The starting design is an antibody Fv of 235 residues, set against the lichenan-specific phosphotransferase enzyme IIB component from Lactobacillales. Every structure and binding outcome here is computed, and none is measured.

Target: MTKTIILACVGGLTTSMLVERINEVIHRDQLDYSFYSIGITGMNNLKNIDVLLLSPQLAYLEEKAKASLQVPVAVISDEDFELMRGEEVLRQAEVLMD

Starting design: VH: QVQLVQSGAEVKKPGSSVKVSCKASGGTFWYLRISWVRQAPGQGLEYLGWILLSKGKIKYNEKFKGRVTITADKSTSTAYMELSSLRSEDTAVYYCARGGDGDDMDFTPIAYWGQGTMVTVSS VL: DVVMTQSPLSLPVTLGQPASISCRSSQSLVSSDGNNYLYWFQQRPGQSPRRLIYKASNRASGVPDRFSGSGSGTDFTLKISRVEAEDVGVYYCMQSVESPFTFGQGTKLEIK

Folding the sequences together gives this model.
């Protein structure tokens, strides 16, 4: 079963590079994940996902997302986001889905 | 910084088994995939299989399924490859390799190679 | 399994002249992300292989710019613009689009 991991973010170069790094890790190690990013408006209709990660800019939405979704939700640290630590972000998602 | 150090050369008799170790150091170990590749003298590279240490997931080349066993010890960052029912055709250098760390977006899946372990099968 | 076919298998070259090695796959190496998952490795005499080109056309760190990769889909080429003595060895292409990863037979580059 492929697990679906979503990153909610505001966009920009750092976000795009982080997303690309995560997808490269998934391919390199042949992990059975579907990973993609969405903007704030995409959060209104999330279905059939296994975990939601929030970029640091969206930390204020964490409690609302947890209350409205029946999947794990967490905020990526400033450091992991800014340094584009794709493997650490993916590990964070994996820990949450366990 | 990434290093893969393999166990020493072995001389084996037909019908026996060999177990080669590969200790990884440096780099990130969370998604540590260790691949095994062999090369008979004067021949090309042949993929045996891999183990993803973080998840214990293993894939074998079907050509060797039943004779090759890949295992790992996460606590020591060491992978093992055991080949059973050895034949003279199994004489080869056995390499372990791991994936690239993503510098310059280079995620080559077998980027860092061990020094190789010569296994000689002779009566 | 994806079959990888290299040509030529033996490539004698005069120092300073160009060299070209072909790699053909039995199926497309393009993934859904649009990338070609084709790699080139160099193995000098008595050494372990080393990465040379990743995703068809990108030089790995430390690889001289006289090496270049090109191609897409099923047909790929490694070029050396001017062969140097240190380029002697065997060159392998490899695919990672599906498991098991598979290699070409190797191309032995020699100085004649």
């Amino acid at each position: 079963m492929t697990k679906t991991i979503i990153l909610a973010c505001v966009g920009g170069l750092t976000t795009s590079m982080l997303v690309e790094r995560i997808n490269e890790v998934i391919h390199r190690d042949q992990l059975d994940y579907s990973f993609y990013s969405i903007g704030i408006t995409g959060m209104n209709n999330l279905k059939n996902i296994d975990v939601l990660l929030l970029s640091p800019q969206l930390a204020y939405l964490e409690e609302k997302a947890k209350a409205s979704l029946q999947v794990p939700v967490a905020v990526i640290s400033d450091e992991d986001f800014e340094l584009m630590r794709g493997e650490e972000v993916l590990r964070q998602a994996e820990v949450l889905m366990d | 910084q990434v290093q893969l150090v393999q166990s020493g050369a072995e001389v084996k008799k037909p019908g026996s088994s060999v177990k080669v170790s590969c200790k990884a150091s440096g780099g990130t170990f969370w998604y540590l995939r260790i691949s095994w590749v062999r090369q008979a003298p004067g021949q090309g590279l042949e993929y045996l299989g891999w183990i993803l240490l973080s998840k214990g997931k293993i894939k074998y080349n079907e050509k060797f399924k039943g004779r090759v066993t890949i295992t790992a010890d996460k606590s020591t960052s060491t992978a093992y490859m055991e080949l059973s029912s050895l034949r003279s055709e199994d004489t080869a250098v056995y390499y372990c390799a791991r994936g690239g760390d993503g510098d310059d977006m280079d995620f080559t899946p077998i980027a860092y190679w061990g020094q190789g372990t010569m296994v000689t099968v002779s009566s | 399994d994806v079959v990888m076919t290299q040509s030529p298998l033996s490539l004698p070259v005069t120092l300073g002249q160009p060299a070209s090695i072909s790699c053909r796959s039995s199926q497309s190496l393009v993934s859904s992300d649009g990338n070609n998952y084709l790699y080139w490795f160099q193995q000098r005499p008595g050494q372990s292989p080393r990465r040379l080109i990743y995703k068809a056309s990108n030089r790995a760190s430390g690889v001289p710019d006289r090496f270049s990769g090109s191609g897409s889909g099923t047909d790929f080429t490694l070029k050396i613009s001017r062969v140097e003595a240190e380029d002697v060895g065997v060159y392998y292409c490899m695919q990672s689009v599906e498991s098991p990863f598979t290699f070409g037979q190797g191309t032995k580059l020699e100085i004649k």

Numbering runs sequentially along each chain and follows no antibody scheme. The Fv sits on two helical stretches of the target, E20 to D29 and E87 to E94, and on the loop after the first. Heavy CDR-H1 spans both helices, CDR-H2 lies near target D29 and Y33, and CDR-H3 runs along the first helix. The light chain meets target E24, H27 and Q30. Each variant makes one edit to the best design so far, the incumbent.

The first edit modeled is heavy F29T, and it appears to enhance binding. The phenylalanine in CDR-H1 has no consistent contact with the target, whereas threonine hydrogen bonds to target R28 and E87. A small polar residue seems to suit this spot between charged side chains from both helices. This variant becomes the incumbent.

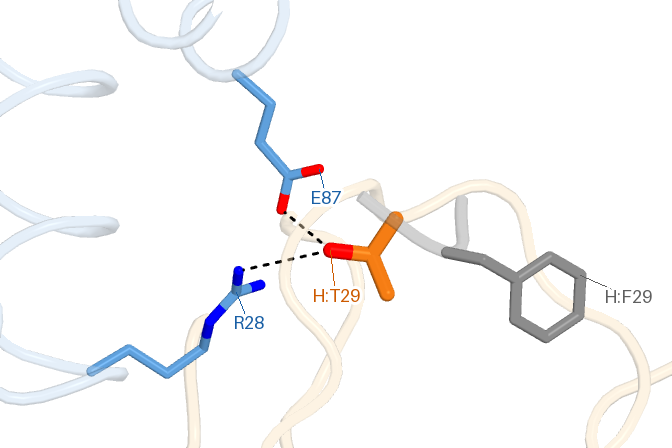
Heavy F29T beside target R28 and E87, with the old side chain in gray, the new one in orange and target residues in blue. In every panel, a dashed line is a polar contact in that particular model; some don't hold up in repeat predictions, and the text doesn't count them.

Light Y37T is predicted to make the Fv a far weaker binder. The tyrosine in CDR-L1 rests against target H27, and with threonine the complex cannot be placed reliably. A short side chain may be unable to replace the broad face of the ring. The tyrosine stays.

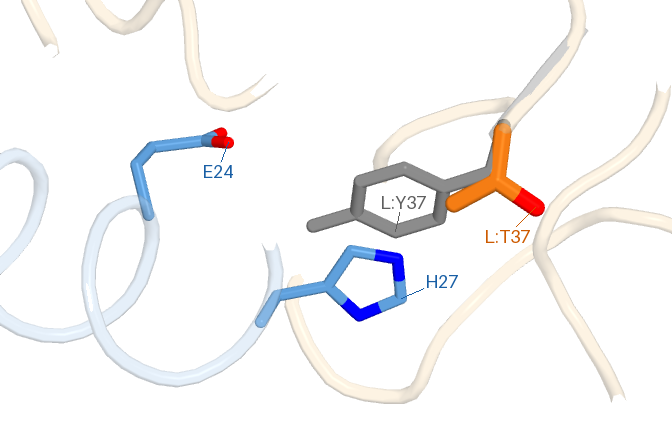
Light Y37T laid onto the earlier design's pose, with target E24 and H27.

The heavy Y31N variant is expected to bind far less tightly than the incumbent. This CDR-H1 tyrosine lies against target V25, L31, E87, L90 and E94, and hydrogen bonds to E94. Asparagine yields no dependable binding geometry, plausibly because it is too small and polar to cover that partly hydrophobic patch.

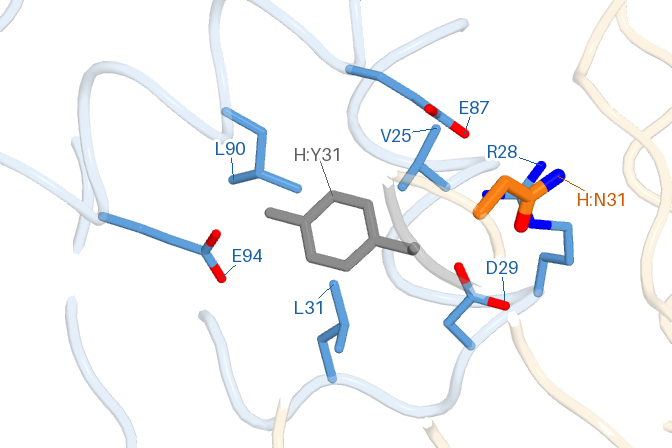
Heavy Y31N laid onto the earlier design's pose, with target residues including V25, L31, L90 and E94.

With heavy R33N, also in CDR-H1, modeled binding improves. Arginine makes a salt bridge with target D29 and a hydrogen bond to the backbone of target R28, while asparagine simply hydrogen bonds to D29. Elsewhere, heavy W50 now touches target D29, heavy K55 meets target L31, and heavy K59 hydrogen bonds to target Q30. The shorter side chain may let CDR-H2 settle closer, repaying the lost salt bridge. The edit joins heavy F29T in the incumbent.

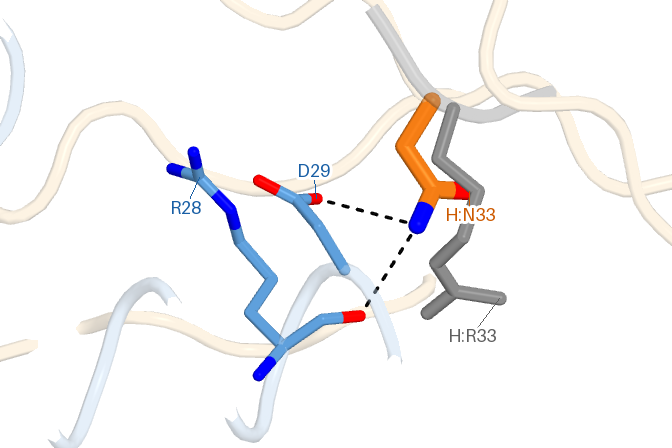
Heavy R33N with target R28 and D29.

Heavy G100Q lowers predicted affinity and is dropped. Both residues make the same backbone hydrogen bond from CDR-H3 to target R28, so the contacts do not explain the loss. The loop may prefer glycine's flexibility.

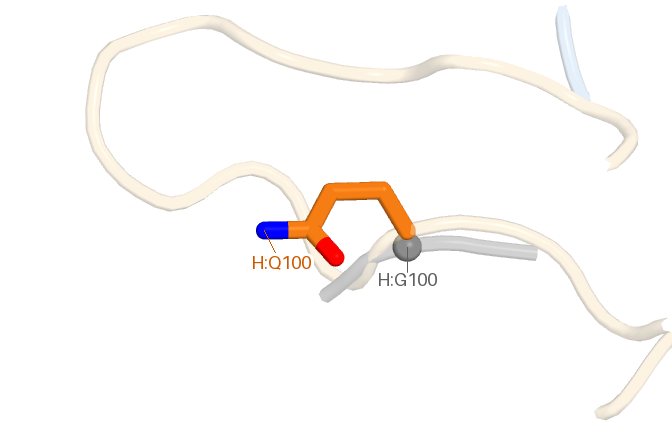
Heavy G100Q, with no target residue close enough to be drawn.

The heavy M105Q variant is expected to bind about as well as the incumbent. Methionine in CDR-H3 leans on target E20 and R21. Glutamine hydrogen bonds to R21 instead, and heavy Y31 picks up contact with target D29 and R91. The exchange looks roughly even, and the incumbent keeps its methionine.

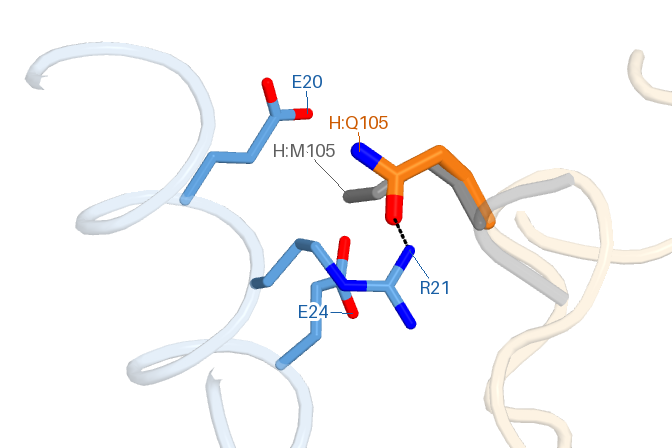
Heavy M105Q with target E20, R21 and E24.

Next comes heavy L52D, which severely impairs modeled binding. The leucine in CDR-H2 sits against target D29, and the aspartate variant has no trustworthy placement. A likely reason is that it brings a negative charge up to another where a neutral side chain fitted.

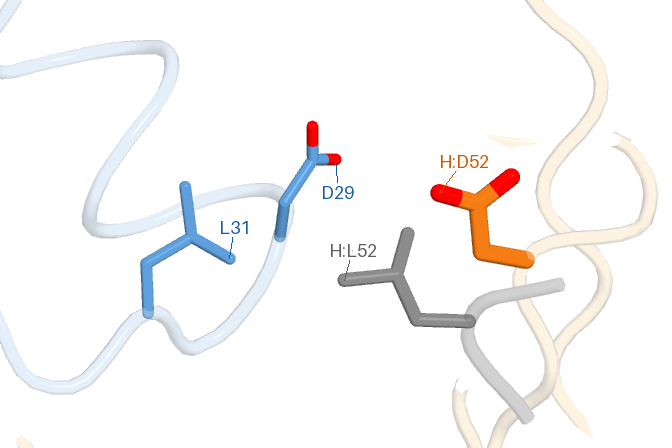
Heavy L52D with target D29 and L31.

Light Y37E leaves the Fv with much weaker predicted binding. Glutamate still touches target H27 and even hydrogen bonds to it. However, light S96 loses its hydrogen bonds to that histidine, and light K55 no longer packs against target E24. An added acid near target E24 and light D33 may unsettle this part of the interface.

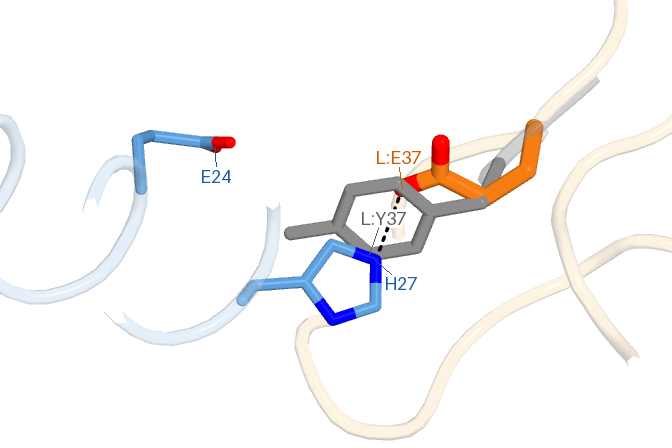
Light Y37E with target E24 and H27.

The heavy M105E variant is expected to bind less tightly than the incumbent. Glutamate trades methionine's packing for a salt bridge with target R21, and light K55 gains one with target E20. Meanwhile, heavy G102 loses its backbone hydrogen bond to target R21. The new charge pairs apparently do not cover those losses, perhaps because exposed charges are already well satisfied by water.

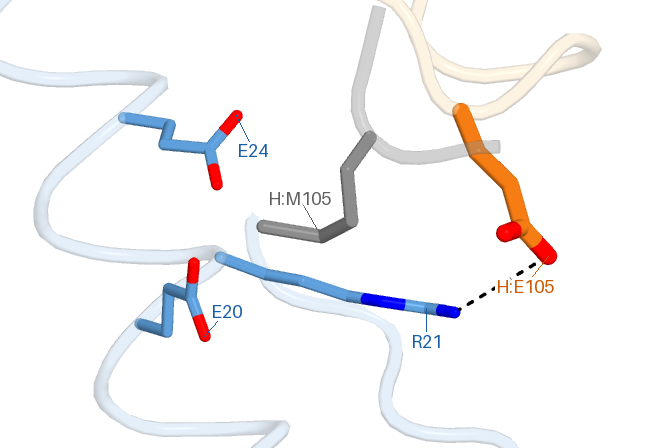
Heavy M105E with target E20, R21 and E24.

When heavy Y31F is modeled, it appears to impair binding. The ring still lies against target E87, L90 and E94, and it exchanges target V25 for L31 and R91. Without the hydroxyl, the hydrogen bond to target E94 is gone, which suggests that the ring supplies only part of tyrosine's value.

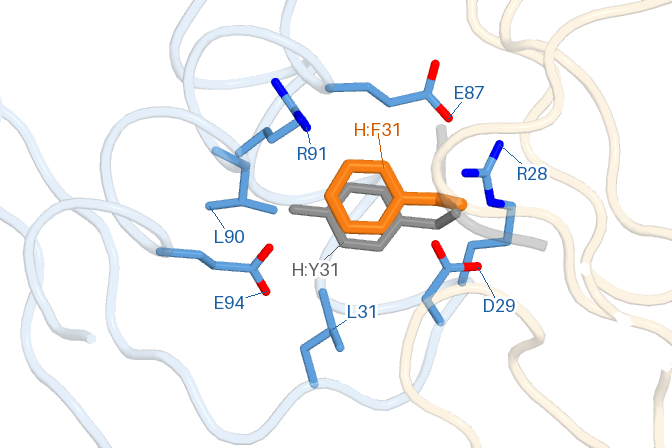
Heavy Y31F with target residues including L31, E87, L90, R91 and E94.

Heavy W30D reduces computed affinity. Aspartate keeps the backbone hydrogen bond from CDR-H1 to target E87, but gives up tryptophan's contact with target R91 and puts a negative charge near target E88. Lost packing and repulsion probably outweigh a new salt bridge between heavy K57 and target D32.

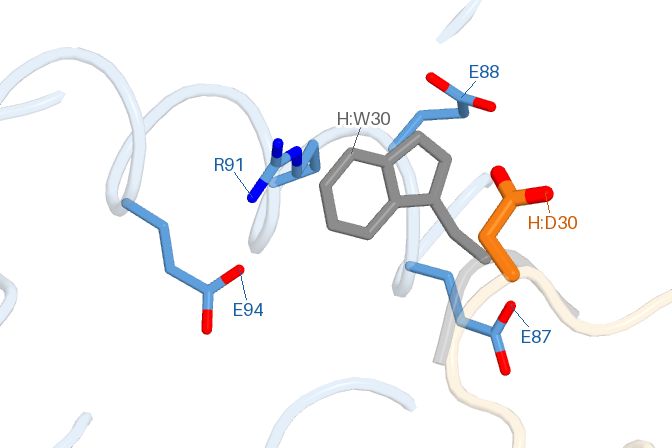
Heavy W30D with target E87, E88, R91 and E94.

The heavy G102I variant is predicted to bind far more weakly than the incumbent. This CDR-H3 glycine hydrogen bonds to target R21 through its backbone, and with isoleucine no convincing complex emerges. A bulky, branched residue may crowd the site or prevent the loop from taking its shape.

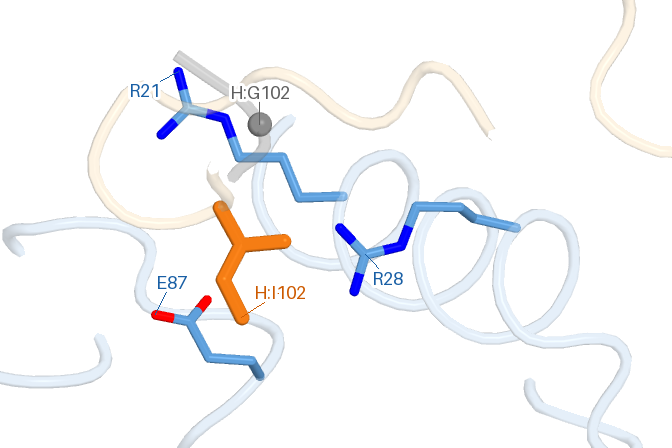
Heavy G102I with target R21, R28 and E87.

Modeling light Y37D points to a large loss of binding. Like glutamate, aspartate keeps tyrosine's contact with target H27 and adds a hydrogen bond. Again light S96 lets go of that histidine and light K55 loses its packing with target E24. Since acids of both lengths behave alike, their charge is a reasonable suspect, along with the missing ring.

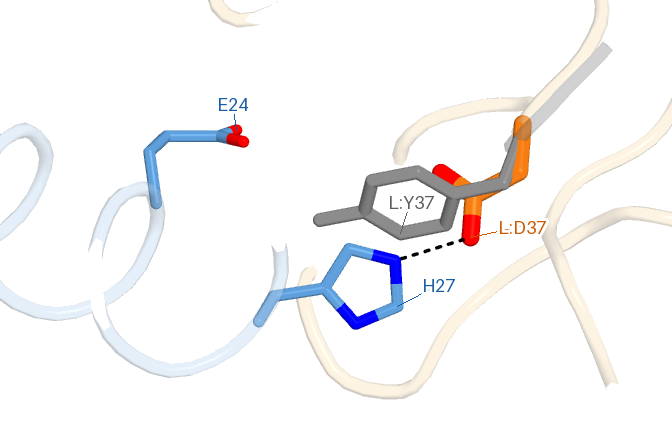
Light Y37D with target E24 and H27.

Heavy W30I is predicted to make the Fv a stronger binder. Tryptophan packs only against target R91, while isoleucine nestles against target E87, E88 and R91, though the backbone hydrogen bond to E87 goes. Heavy Y31 also gains contact with target R91. A compact hydrophobic side chain seems to fit the carbon stems of these charged residues better. The edit is carried forward with heavy F29T and R33N.

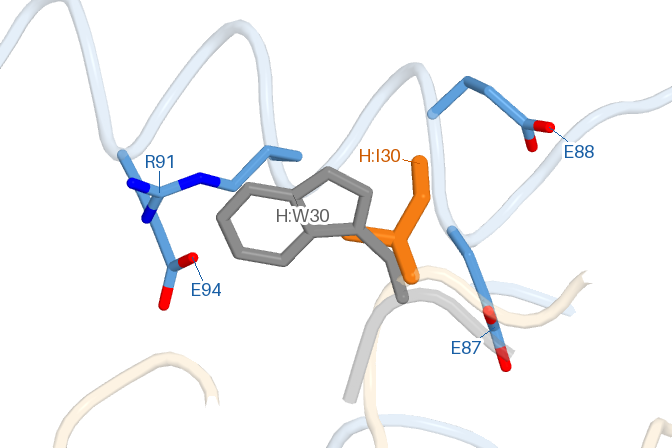
Heavy W30I with target E87, E88, R91 and E94.

The light Y37L variant is expected to bind less well than the new incumbent. Leucine touches target H27 just as tyrosine does, so the contacts alone offer no explanation. A flat aromatic ring may simply match the histidine better.

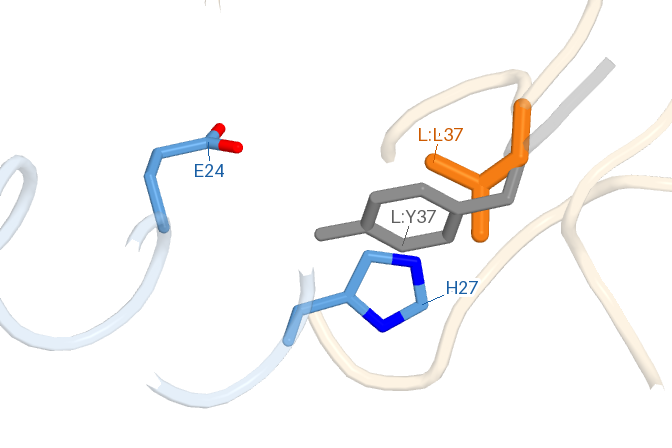
Light Y37L with target E24 and H27.

With heavy F107S, modeled binding falls sharply. The CDR-H3 phenylalanine covers target R21, E24, V25 and R28, and serine reaches only E24. Heavy T28, Y31 and D103 form new hydrogen bonds, but heavy G102 and light S96 each give up hydrogen bonding contact, and light F101 parts from target Q30. The ring probably seats the Fv on the first helix in a way that scattered polar contacts cannot.

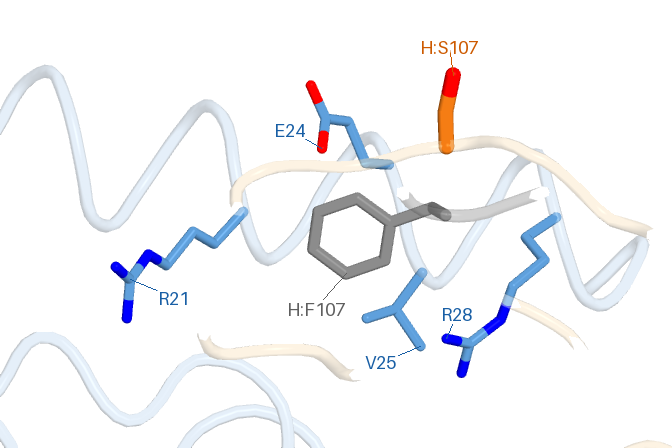
Heavy F107S with target R21, E24, V25 and R28.

Heavy Y31H weakens predicted binding. Histidine keeps the hydrogen bond to target E94 and still touches target E87, L90 and R91. It loses packing with target V25, L31 and E94 and the hydrogen bond to the backbone of R91, while heavy K74 ends up near that like-charged arginine. The smaller, more polar ring seems unable to fill the site.

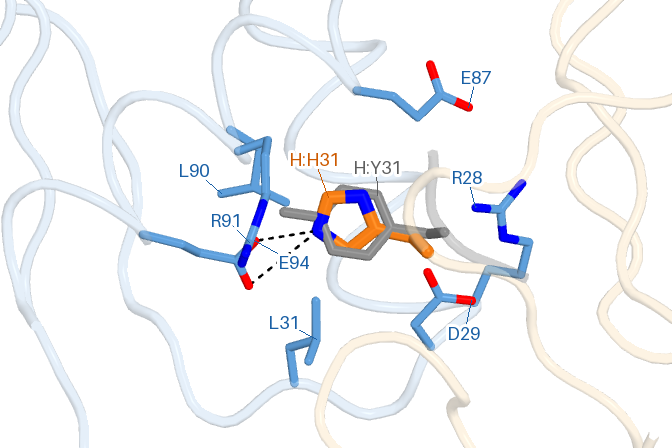
Heavy Y31H with target residues including L31, E87, L90, R91 and E94.

The best design of the series carries heavy F29T, W30I and R33N, with the light chain unchanged. Its predicted binding is far better than that of the start, and confidence in its modeled interface is moderate.

Final design: VH: QVQLVQSGAEVKKPGSSVKVSCKASGGTTIYLNISWVRQAPGQGLEYLGWILLSKGKIKYNEKFKGRVTITADKSTSTAYMELSSLRSEDTAVYYCARGGDGDDMDFTPIAYWGQGTMVTVSS VL: DVVMTQSPLSLPVTLGQPASISCRSSQSLVSSDGNNYLYWFQQRPGQSPRRLIYKASNRASGVPDRFSGSGSGTDFTLKISRVEAEDVGVYYCMQSVESPFTFGQGTKLEIK

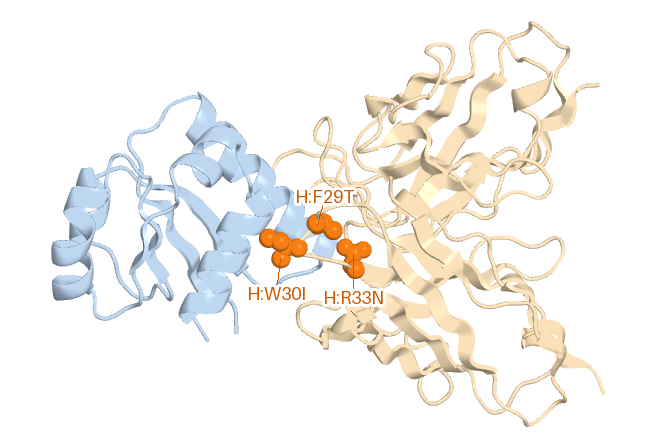
The whole final complex, with the target in pale blue, the binder in pale orange and the side chains that differ from the start as orange spheres.

Against this target, the predictions favor an interface built on aromatic side chains. Heavy Y31 spans both helices and appears to need both its ring and its hydroxyl, heavy F107 lies along the first helix, and light Y37 covers target H27. Around these, they favor a small polar threonine at heavy 29, a compact hydrophobic isoleucine at heavy 30, and neutral partners for target D29, namely asparagine at heavy 33 and leucine at heavy 52. Heavy 100 and 102 do best as glycine among the residues tried, and heavy 105 accepts methionine or glutamine.

The predictions argue against shrinking the aromatic anchors or adding bulk at those glycines. They also disfavor new acids facing this acid-rich surface: those tried at heavy 30, 52 and 105 and at light 37 all lower computed affinity, even where they add a hydrogen bond or salt bridge.